# Minibinder variants against Cetobacterium dihydrofolate reductase

Target sequence: MLSLIVAMDENNLIGNNNCMPWDIPEDLNLFKEITSNSIVIMGRKTFQSIGRPLPNRINFVLTKDKNFFHKDIQIFNCPDNALKKALSLQKITNKKIFIIGGKTIYEYFLPLINEFHFSYIKGKFFGDTFFPEINTSNFYIANTREFKDFIYIHYIKNTCNF

Starting binder: MILVLPSAPRPVAEDHEVFYLVVRVDFLARDPDGTRRRPVRAHLVFRVDVRDGGGRIRITVIAFFREWAEIQRDPRLARRIERAMARTVARVLA

Co-folded model of the target and the binder:
């Protein structure tokens, strides 16, 4: 089971210069609440933007840089190997697996996503990085939480009858 | 194209349930000078308040207000979206 978590504005904006364009503490707290005690998969730029391993989570970082090391994360140069390891750990630990960005990492894993955790940020911001188009017609809304500055929507993929 | 995706109703008080509609719509928006149209894919989020066992229903936009206002400048499109939402509400409450 693979999950994706993202916050985007009304134009699907997710970033500006590798930084989040807004400062909404309630969304950051929700991110922590949802991803705590899980496996998180991210790109190197997202890891560097965060600045440290996310506490209470198993951190997987994707990079092709063979010289990139950090003692408190697991580093992968192939997304398929990162996914295989994450799925093996999930089988043993029952932890959720979250794709947490950035754009290239989202795009790679999108076809495999079973659950979306979307924060729709109210308003339009300036930036350079946008979430790709997705089709949620094969998903249902499992949960919603309405906040002053955003709405959180949890999508779960429907069981398919072929 | 108009796609309406409902959440499940949840009680918030006696004789009062709430659920949400996420609406995806493709439409042609006018440029600011009014001479060209651009394809736009928009999201809208509505809250549905259901009272009195379905005897009173109120649908309120709660996110993507600018897109909804722009869509309402095209009454044919707005009515299509409203009808799609009404059909979805009826199905959810059936």
């Amino acid at each position: 089971m693979l999950s994706l978590i993202v916050a985007m504005d009304e134009n699907n904006l997710i970033g500006n210069n590798n930084c989040m364009p807004w400062d909404i503490p309630e969304d950051l707290n929700l991110f922590k609440e949802i991803t705590s005690n899980s496996i998180v998969i991210m790109g190197r730029k997202t890891f560097q933007s965060i600045g440290r391993p996310l506490p209470n989570r198993i951190n997987f970082v994707l990079t092709k840089d063979k010289n990139f090391f950090h003692k408190d994360i697991q580093i992968f140069n192939c997304p398929d190997n990162a996914l295989k390891k994450a799925l093996s750990l999930q089988k043993i630990t029952n932890k959720k697996i979250f794709i947490i960005g950035g754009k290239t990492i989202y795009e790679y894993f999108l076809p495999l996503i079973n659950e979306f955790h979307f924060s729709y940020i109210k308003g339009k911001f300036f930036g350079d990085t946008f979430f790709p188009e997705i089709n949620t017609s094969n998903f249902y809304i499992a949960n919603t939480r309405e906040f002053k500055d955003f709405i959180y929507i949890h999508y779960i993929k429907n069981t398919c009858n072929f | 194209m108009i796609l309406v995706l409902p959440s499940a109703p949840r009680p918030v008080a006696e004789d009062h349930e709430v659920f949400y509609l996420v609406v995806r719509v493709d439409f042609l928006a006018r440029d600011p000078d009014g001479t060209r149209r651009r394809p736009v894919r928009a999201h809208l989020v509505f809250r549905v308040d259901v009272r009195d066992g379905g005897g009173r229903i109120r649908i309120t936009v709660i996110a993507f207000f600018r897109e909804w206002a722009e869509i309402q400048r095209d009454p044919r499109l707005a009515r299509r979206i409203e009808r799609a939402m009404a059909r979805t509400v009826a199905r959810v409450l059936a």

The 94-residue binder lays its strands against strands and loops of the reductase. The target site combines nonpolar and aromatic side chains (Tyr120, Ile141, Ile151, Tyr155) with acidic ones (Glu10, Glu133, Glu146). All structures and effects here are model predictions, untested by experiment.

Each mutant carries binder substitutions made in the working design, the best so far, and is compared with it.

## 1. p.Phe64Gly and p.Phe65Arg

With p.Phe64Gly and p.Phe65Arg, the binder is predicted to bind about as well. Position 64 trades packing against target Glu10 and Tyr120 for a backbone hydrogen bond to target Glu146, in a different pose that may offset the missing ring. The start remains the working design.

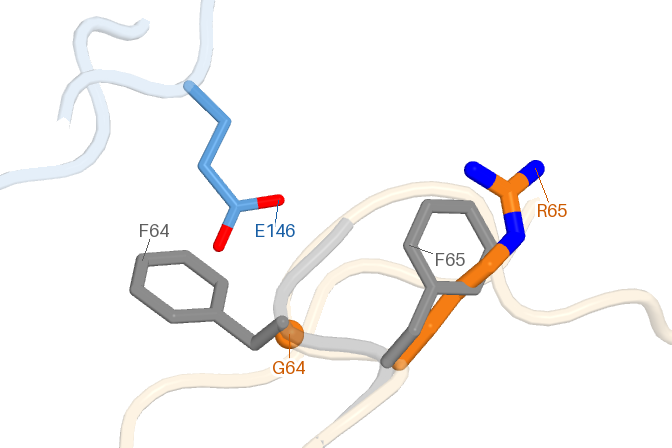
p.Phe64Gly and p.Phe65Arg with target Glu146, the old binder overlaid on the new pose (old side chains gray, new orange, target blue). These views use one predicted model apiece and draw its polar contacts as dashes; only those that persist from model to model count as bonds in the text.

## 2. p.Arg10Leu and p.Ile62His

Introducing p.Arg10Leu and p.Ile62His is expected to lower binding. Binder Arg10 donates a hydrogen bond to target Asn143, which leucine's side chain cannot do, and binder Ile62 rests against target Glu146. The mutant has no reliable pose, leaving the cause uncertain.

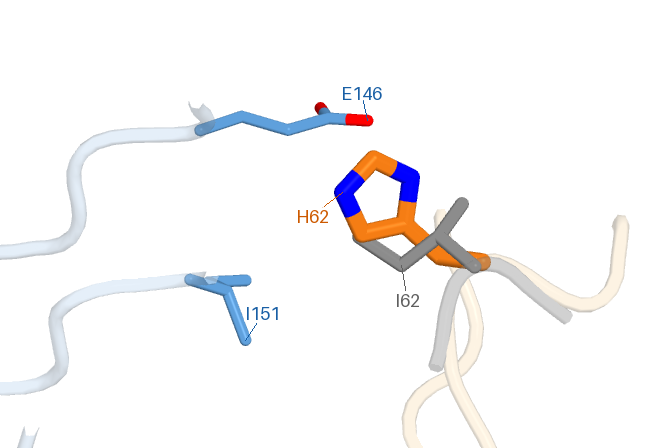
p.Ile62His on the earlier pose, with target Glu146 and Ile151.

## 3. p.Phe65Arg and p.Arg66Asn

The model suggests that p.Phe65Arg with p.Arg66Asn leaves affinity higher. Neither position makes much contact before or after, so the benefit may be indirect: binder His43 now meets target Tyr120, and binder Ile62 meets target Ile151. Both substitutions are kept.

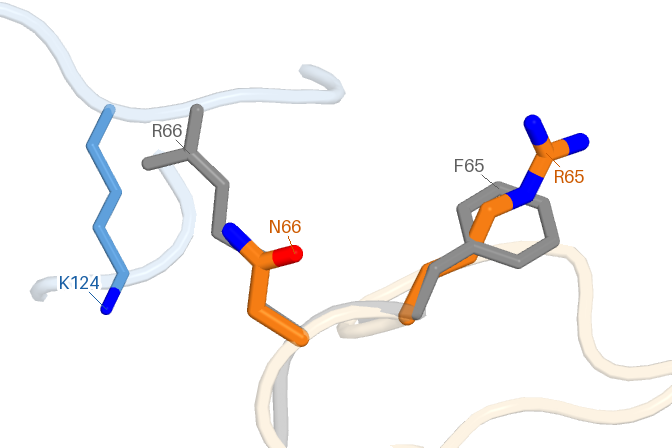
p.Arg66Asn and p.Phe65Arg with target Lys124.

## 4. p.Pro39Arg and p.Arg65Glu

When it comes to p.Pro39Arg and p.Arg65Glu, predicted binding stays about where it was. Position 39 has no lasting contact either way. Binder Glu65 brings a like charge near target Glu10, apparently at little cost. Neither is kept.

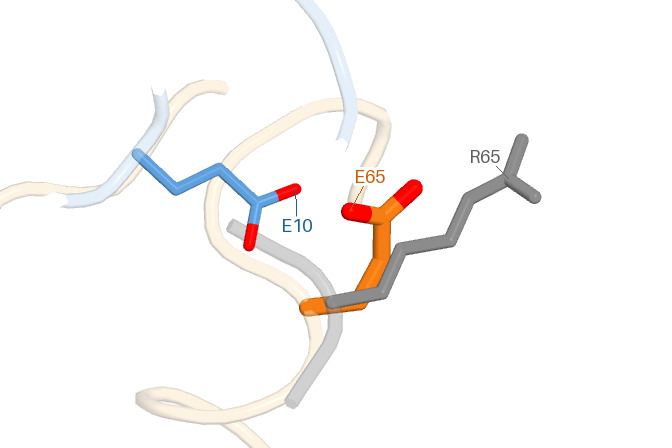
p.Arg65Glu with target Glu10.

## 5. p.Leu5Gln and p.Phe64Gly

Together, p.Leu5Gln and p.Phe64Gly make the design bind worse in the model. Position 5 exchanges nonpolar contact with target Ile141 for hydrogen bonds to target Thr136 and Phe139. Position 64 loses its backbone hydrogen bond to target Glu10 and its packing there and against target Tyr120. The new polar contacts seem insufficient compensation.

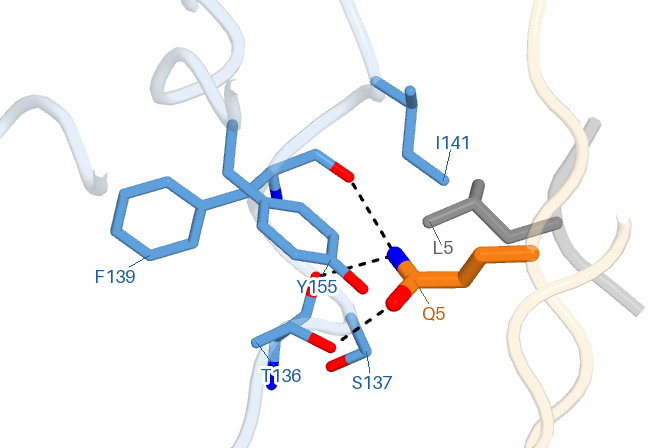
p.Leu5Gln with target Thr136, Phe139 and Ile141.

## 6. p.Tyr20Trp and p.Ile62Arg

Introducing p.Tyr20Trp and p.Ile62Arg is predicted to lower binding sharply. Binder Tyr20 lies against target Thr144, Glu146 and Ile151 and hydrogen-bonds to the glutamate, while binder Ile62 shares the Ile151 contact. A larger ring or added charge may fit badly here, though the mutant cannot be placed reliably.

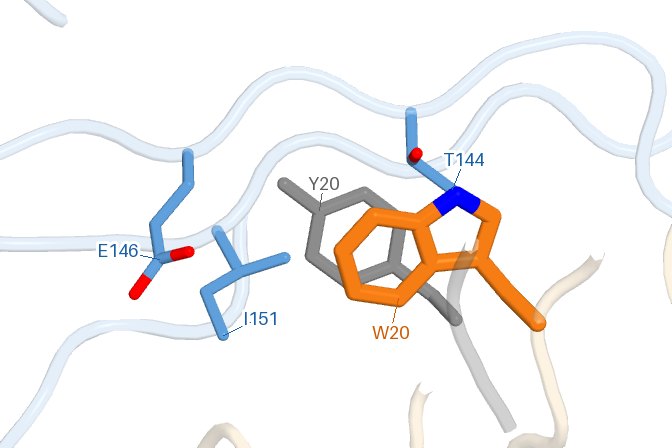
p.Tyr20Trp with target Thr144, Glu146 and Ile151.

## 7. p.Ser7Trp and p.Arg47His

The model suggests that p.Ser7Trp with p.Arg47His leaves affinity far lower. No dependable pose emerges. Histidine, shorter and mostly neutral, probably cannot replace binder Arg47's salt bridge to target Glu146. Tryptophan may crowd the spot where binder Ser7 grazes target Ile141 and Thr144.

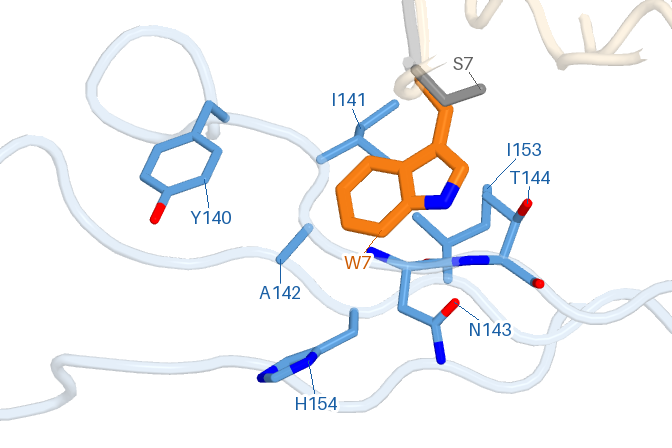
p.Ser7Trp on the earlier pose, with target Ile141, Asn143 and Thr144.

## 8. p.Leu5Gln and p.Tyr20Trp

For p.Leu5Gln and p.Tyr20Trp, computed binding gets much worse. The pair alters both the leucine against target Ile141 and the tyrosine bonded to target Glu146, and the pose becomes uncertain. Each substitution appears in an earlier unfavorable pair, so either could be responsible.

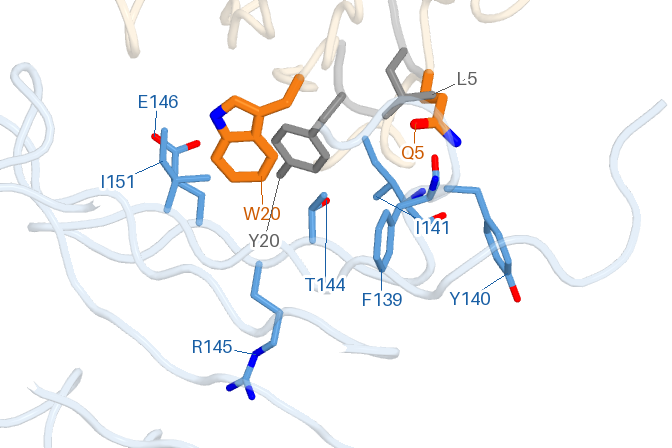
p.Tyr20Trp and p.Leu5Gln with target Ile141, Glu146 and Ile151.

## 9. p.Arg24Val and p.Phe64Tyr

With p.Arg24Val and p.Phe64Tyr, the design is predicted to bind better. Binder Tyr64 preserves the contacts with target Glu10 and Tyr120 and adds a hydrogen bond to target Asn12. Its hydroxyl plausibly helps, although position 24, at the fringe before and after, may also contribute. Both are carried forward.

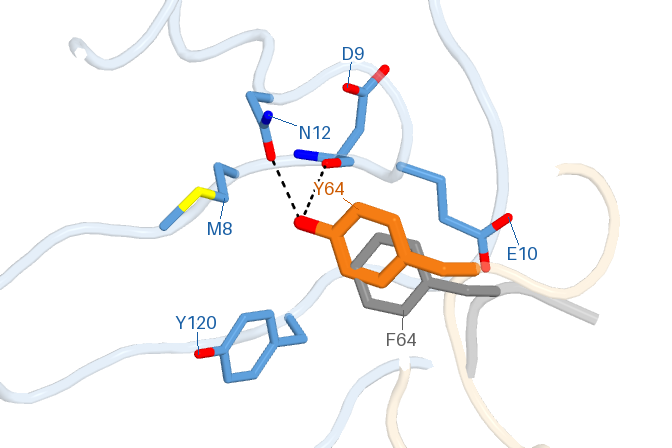
p.Phe64Tyr with target Glu10, Asn12 and Tyr120.

## 10. p.Leu3Asp and p.Arg47His

Introducing p.Leu3Asp and p.Arg47His is expected to weaken binding greatly. A carboxylate replaces the leucine resting on target Ser137, and the arginine paired with target Glu146 is removed. A more negative binder may suit this acidic site poorly, but there is no trustworthy pose to check.

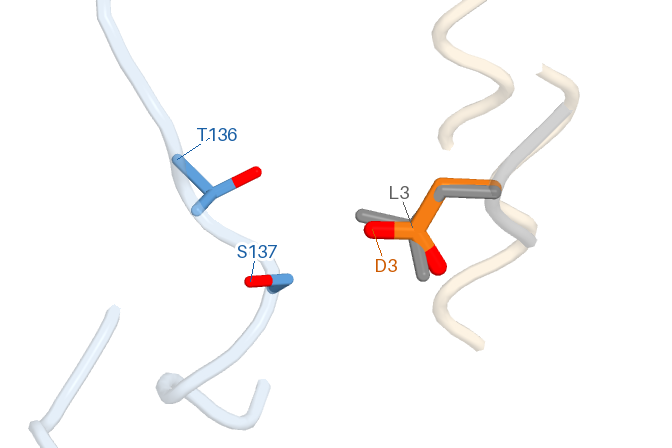
p.Leu3Asp on the earlier pose, with target Thr136 and Ser137.

## 11. p.Ala63Asn and p.Asn66Gln

The model puts affinity far lower after p.Ala63Asn and p.Asn66Gln. In the working design, Ala63 brushes target Glu10 and Asn66 lies against target Lys124. Both replacements are larger, but these modest contacts do not explain why the mutant lacks a clear pose.

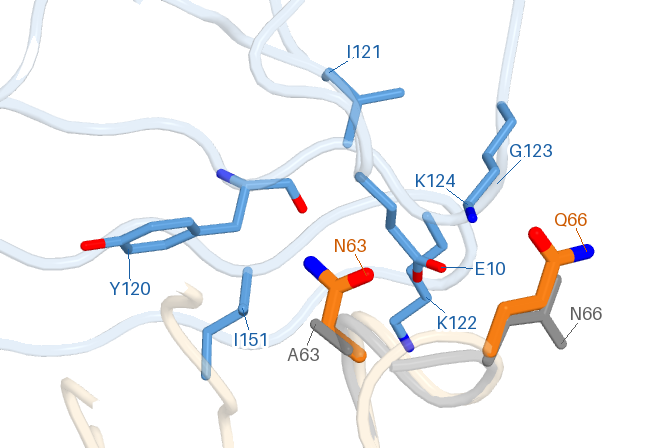
p.Ala63Asn and p.Asn66Gln on the earlier pose, with target Glu10, Tyr120 and Lys124.

## 12. p.Tyr20Trp and p.Tyr64Gly

As for p.Tyr20Trp and p.Tyr64Gly, predicted binding gets far worse. Both binder tyrosines combine ring packing with hydrogen bonding, at target Glu146 and Asn12 respectively. Replacing them likely disturbs two anchors, and the model cannot settle on a placement.

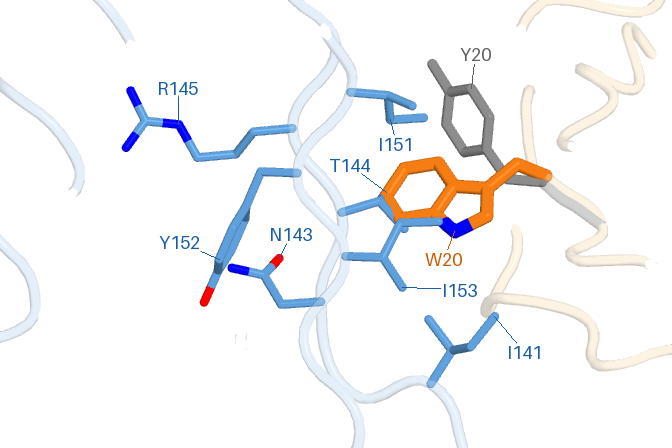
p.Tyr20Trp on the earlier pose, with target Ile141, Thr144 and Ile151.

## 13. p.Tyr20Phe and p.Glu67Asp

Together, p.Tyr20Phe and p.Glu67Asp make the design bind worse in the model. Binder Phe20 keeps the ring contacts but lacks the hydroxyl that bonds to target Glu146. Position 67 escapes the like charge of target Glu10 but loses its salt bridge to target Lys124. Binder Arg41's bridge to target Glu133 also goes, so several polar losses may contribute.

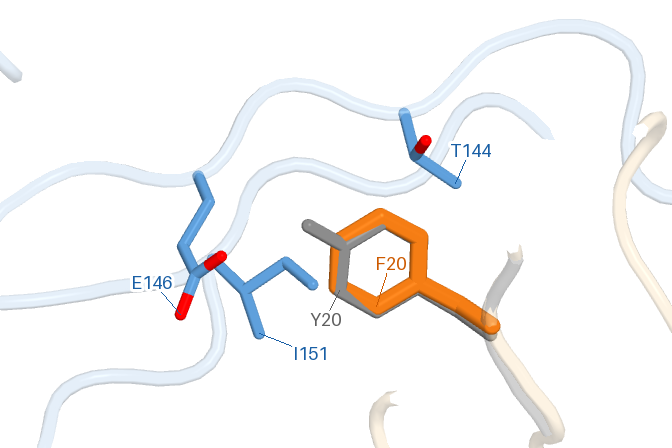
p.Tyr20Phe with target Thr144, Glu146 and Ile151.

## 14. p.Ala42Arg and p.Glu67Val

Introducing p.Ala42Arg and p.Glu67Val is predicted to raise binding greatly. Binder Arg42 reaches target Asn11, where alanine had no stable contact. Binder Val67 nestles against target Glu10, removing a like-charge pairing, and binder Arg41 gains a backbone hydrogen bond to target Asn12. These gains appear to outweigh lost salt bridges to target Lys124 and Glu133. Both substitutions join the working design.

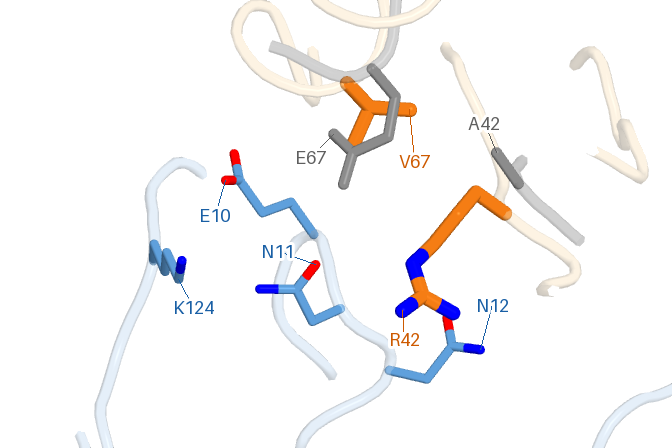
p.Glu67Val and p.Ala42Arg with target Glu10, Asn11, Asn12 and Lys124.

## 15. p.Ala63Thr and p.Tyr64Gln

The model suggests that p.Ala63Thr with p.Tyr64Gln leaves affinity much lower. Binder Tyr64 by now hydrogen-bonds to the backbone of target Met8 and Asp9 while covering target Glu10 and Tyr120. Glutamine holds none of these contacts, and the pose shifts. Binder Thr63 meets target Tyr120, apparently without making up the loss.

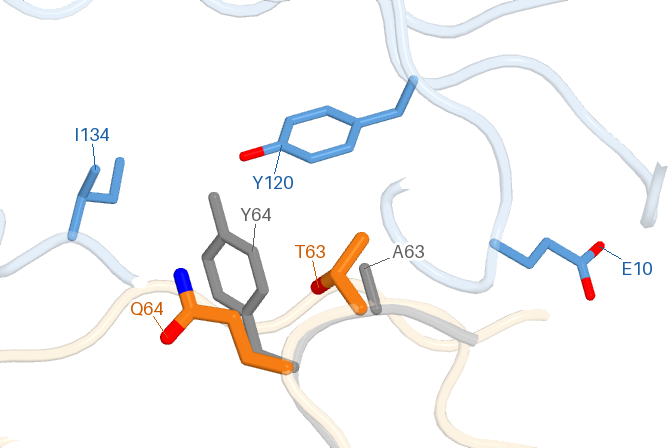
p.Tyr64Gln and p.Ala63Thr with target Glu10, Tyr120 and Ile134, the old binder overlaid on the new pose.

## 16. p.Arg47Lys and p.Ala63Gly

With p.Arg47Lys and p.Ala63Gly, computed binding gets much worse. Lysine retains the salt bridge to target Glu146, and position 63 stays marginal. However, binder Tyr20, His43 and Asn66 lose interactions with target Ile151, Ile134 and Glu10, respectively. Lysine's different geometry or glycine's flexibility within a strand may loosen the fit.

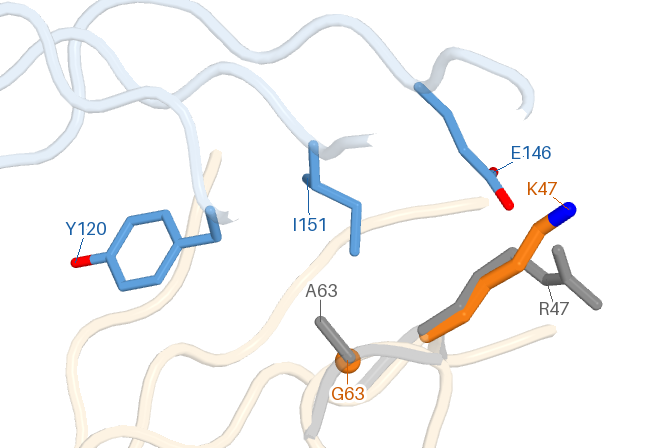
p.Arg47Lys and p.Ala63Gly with target Tyr120, Glu146 and Ile151.

## 17. p.Ser7Phe and p.Arg42Ala

The pair p.Ser7Phe and p.Arg42Ala is predicted to make the design bind far worse. No convincing pose remains. Phenylalanine may be too bulky where serine sits against target Ile141, and alanine is probably too short to reach target Asn11.

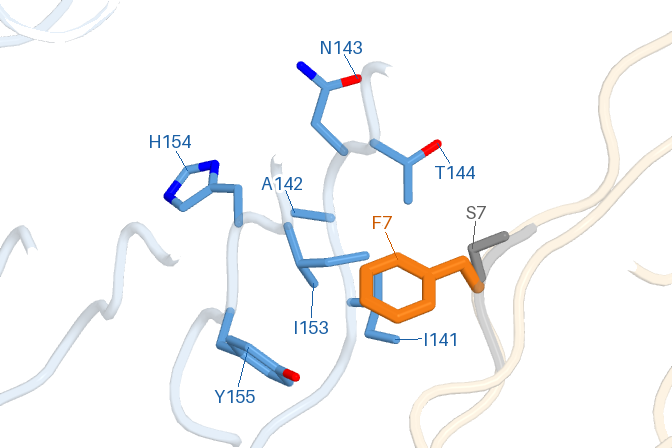
p.Ser7Phe on the earlier pose, with target Ile141, Thr144 and Tyr155.

## What this target wants from a binder

The best design is mutant 14, predicted to bind far better than the start. It carries p.Arg24Val, p.Ala42Arg, p.Phe64Tyr, p.Phe65Arg, p.Arg66Asn and p.Glu67Val.

Final binder: MILVLPSAPRPVAEDHEVFYLVVVVDFLARDPDGTRRRPVRRHLVFRVDVRDGGGRIRITVIAYRNVWAEIQRDPRLARRIERAMARTVARVLA

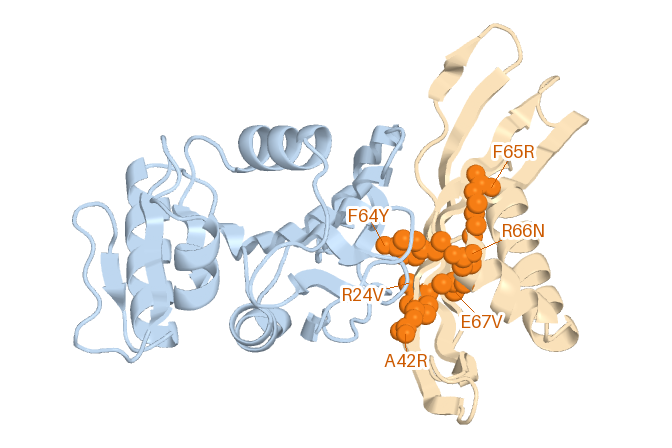
The final complex, with the target pale blue, the binder pale orange and substituted side chains as orange spheres.

The predictions favor tyrosines at binder positions 20 and 64, each combining packing with hydrogen bonds: the first at target Ile151 and Glu146, the second at target Tyr120 and the Met8–Asp9 backbone. Binder Leu3, Leu5, Val22 and Val45 supply nonpolar packing, while binder Arg41, His43 and Asn66 add hydrogen bonds. Also favored are binder Arg47 opposite target Glu146, and the combination of a long Arg42 at target Asn11 with an uncharged Val67 at target Glu10.

Because substitutions come in pairs, individual preferences are inferred. The predictions argue against bulky rings at binder position 7, polar residues at 3 and 5, polar or charged residues at 62, and replacing Ala63, Arg47 or either tyrosine.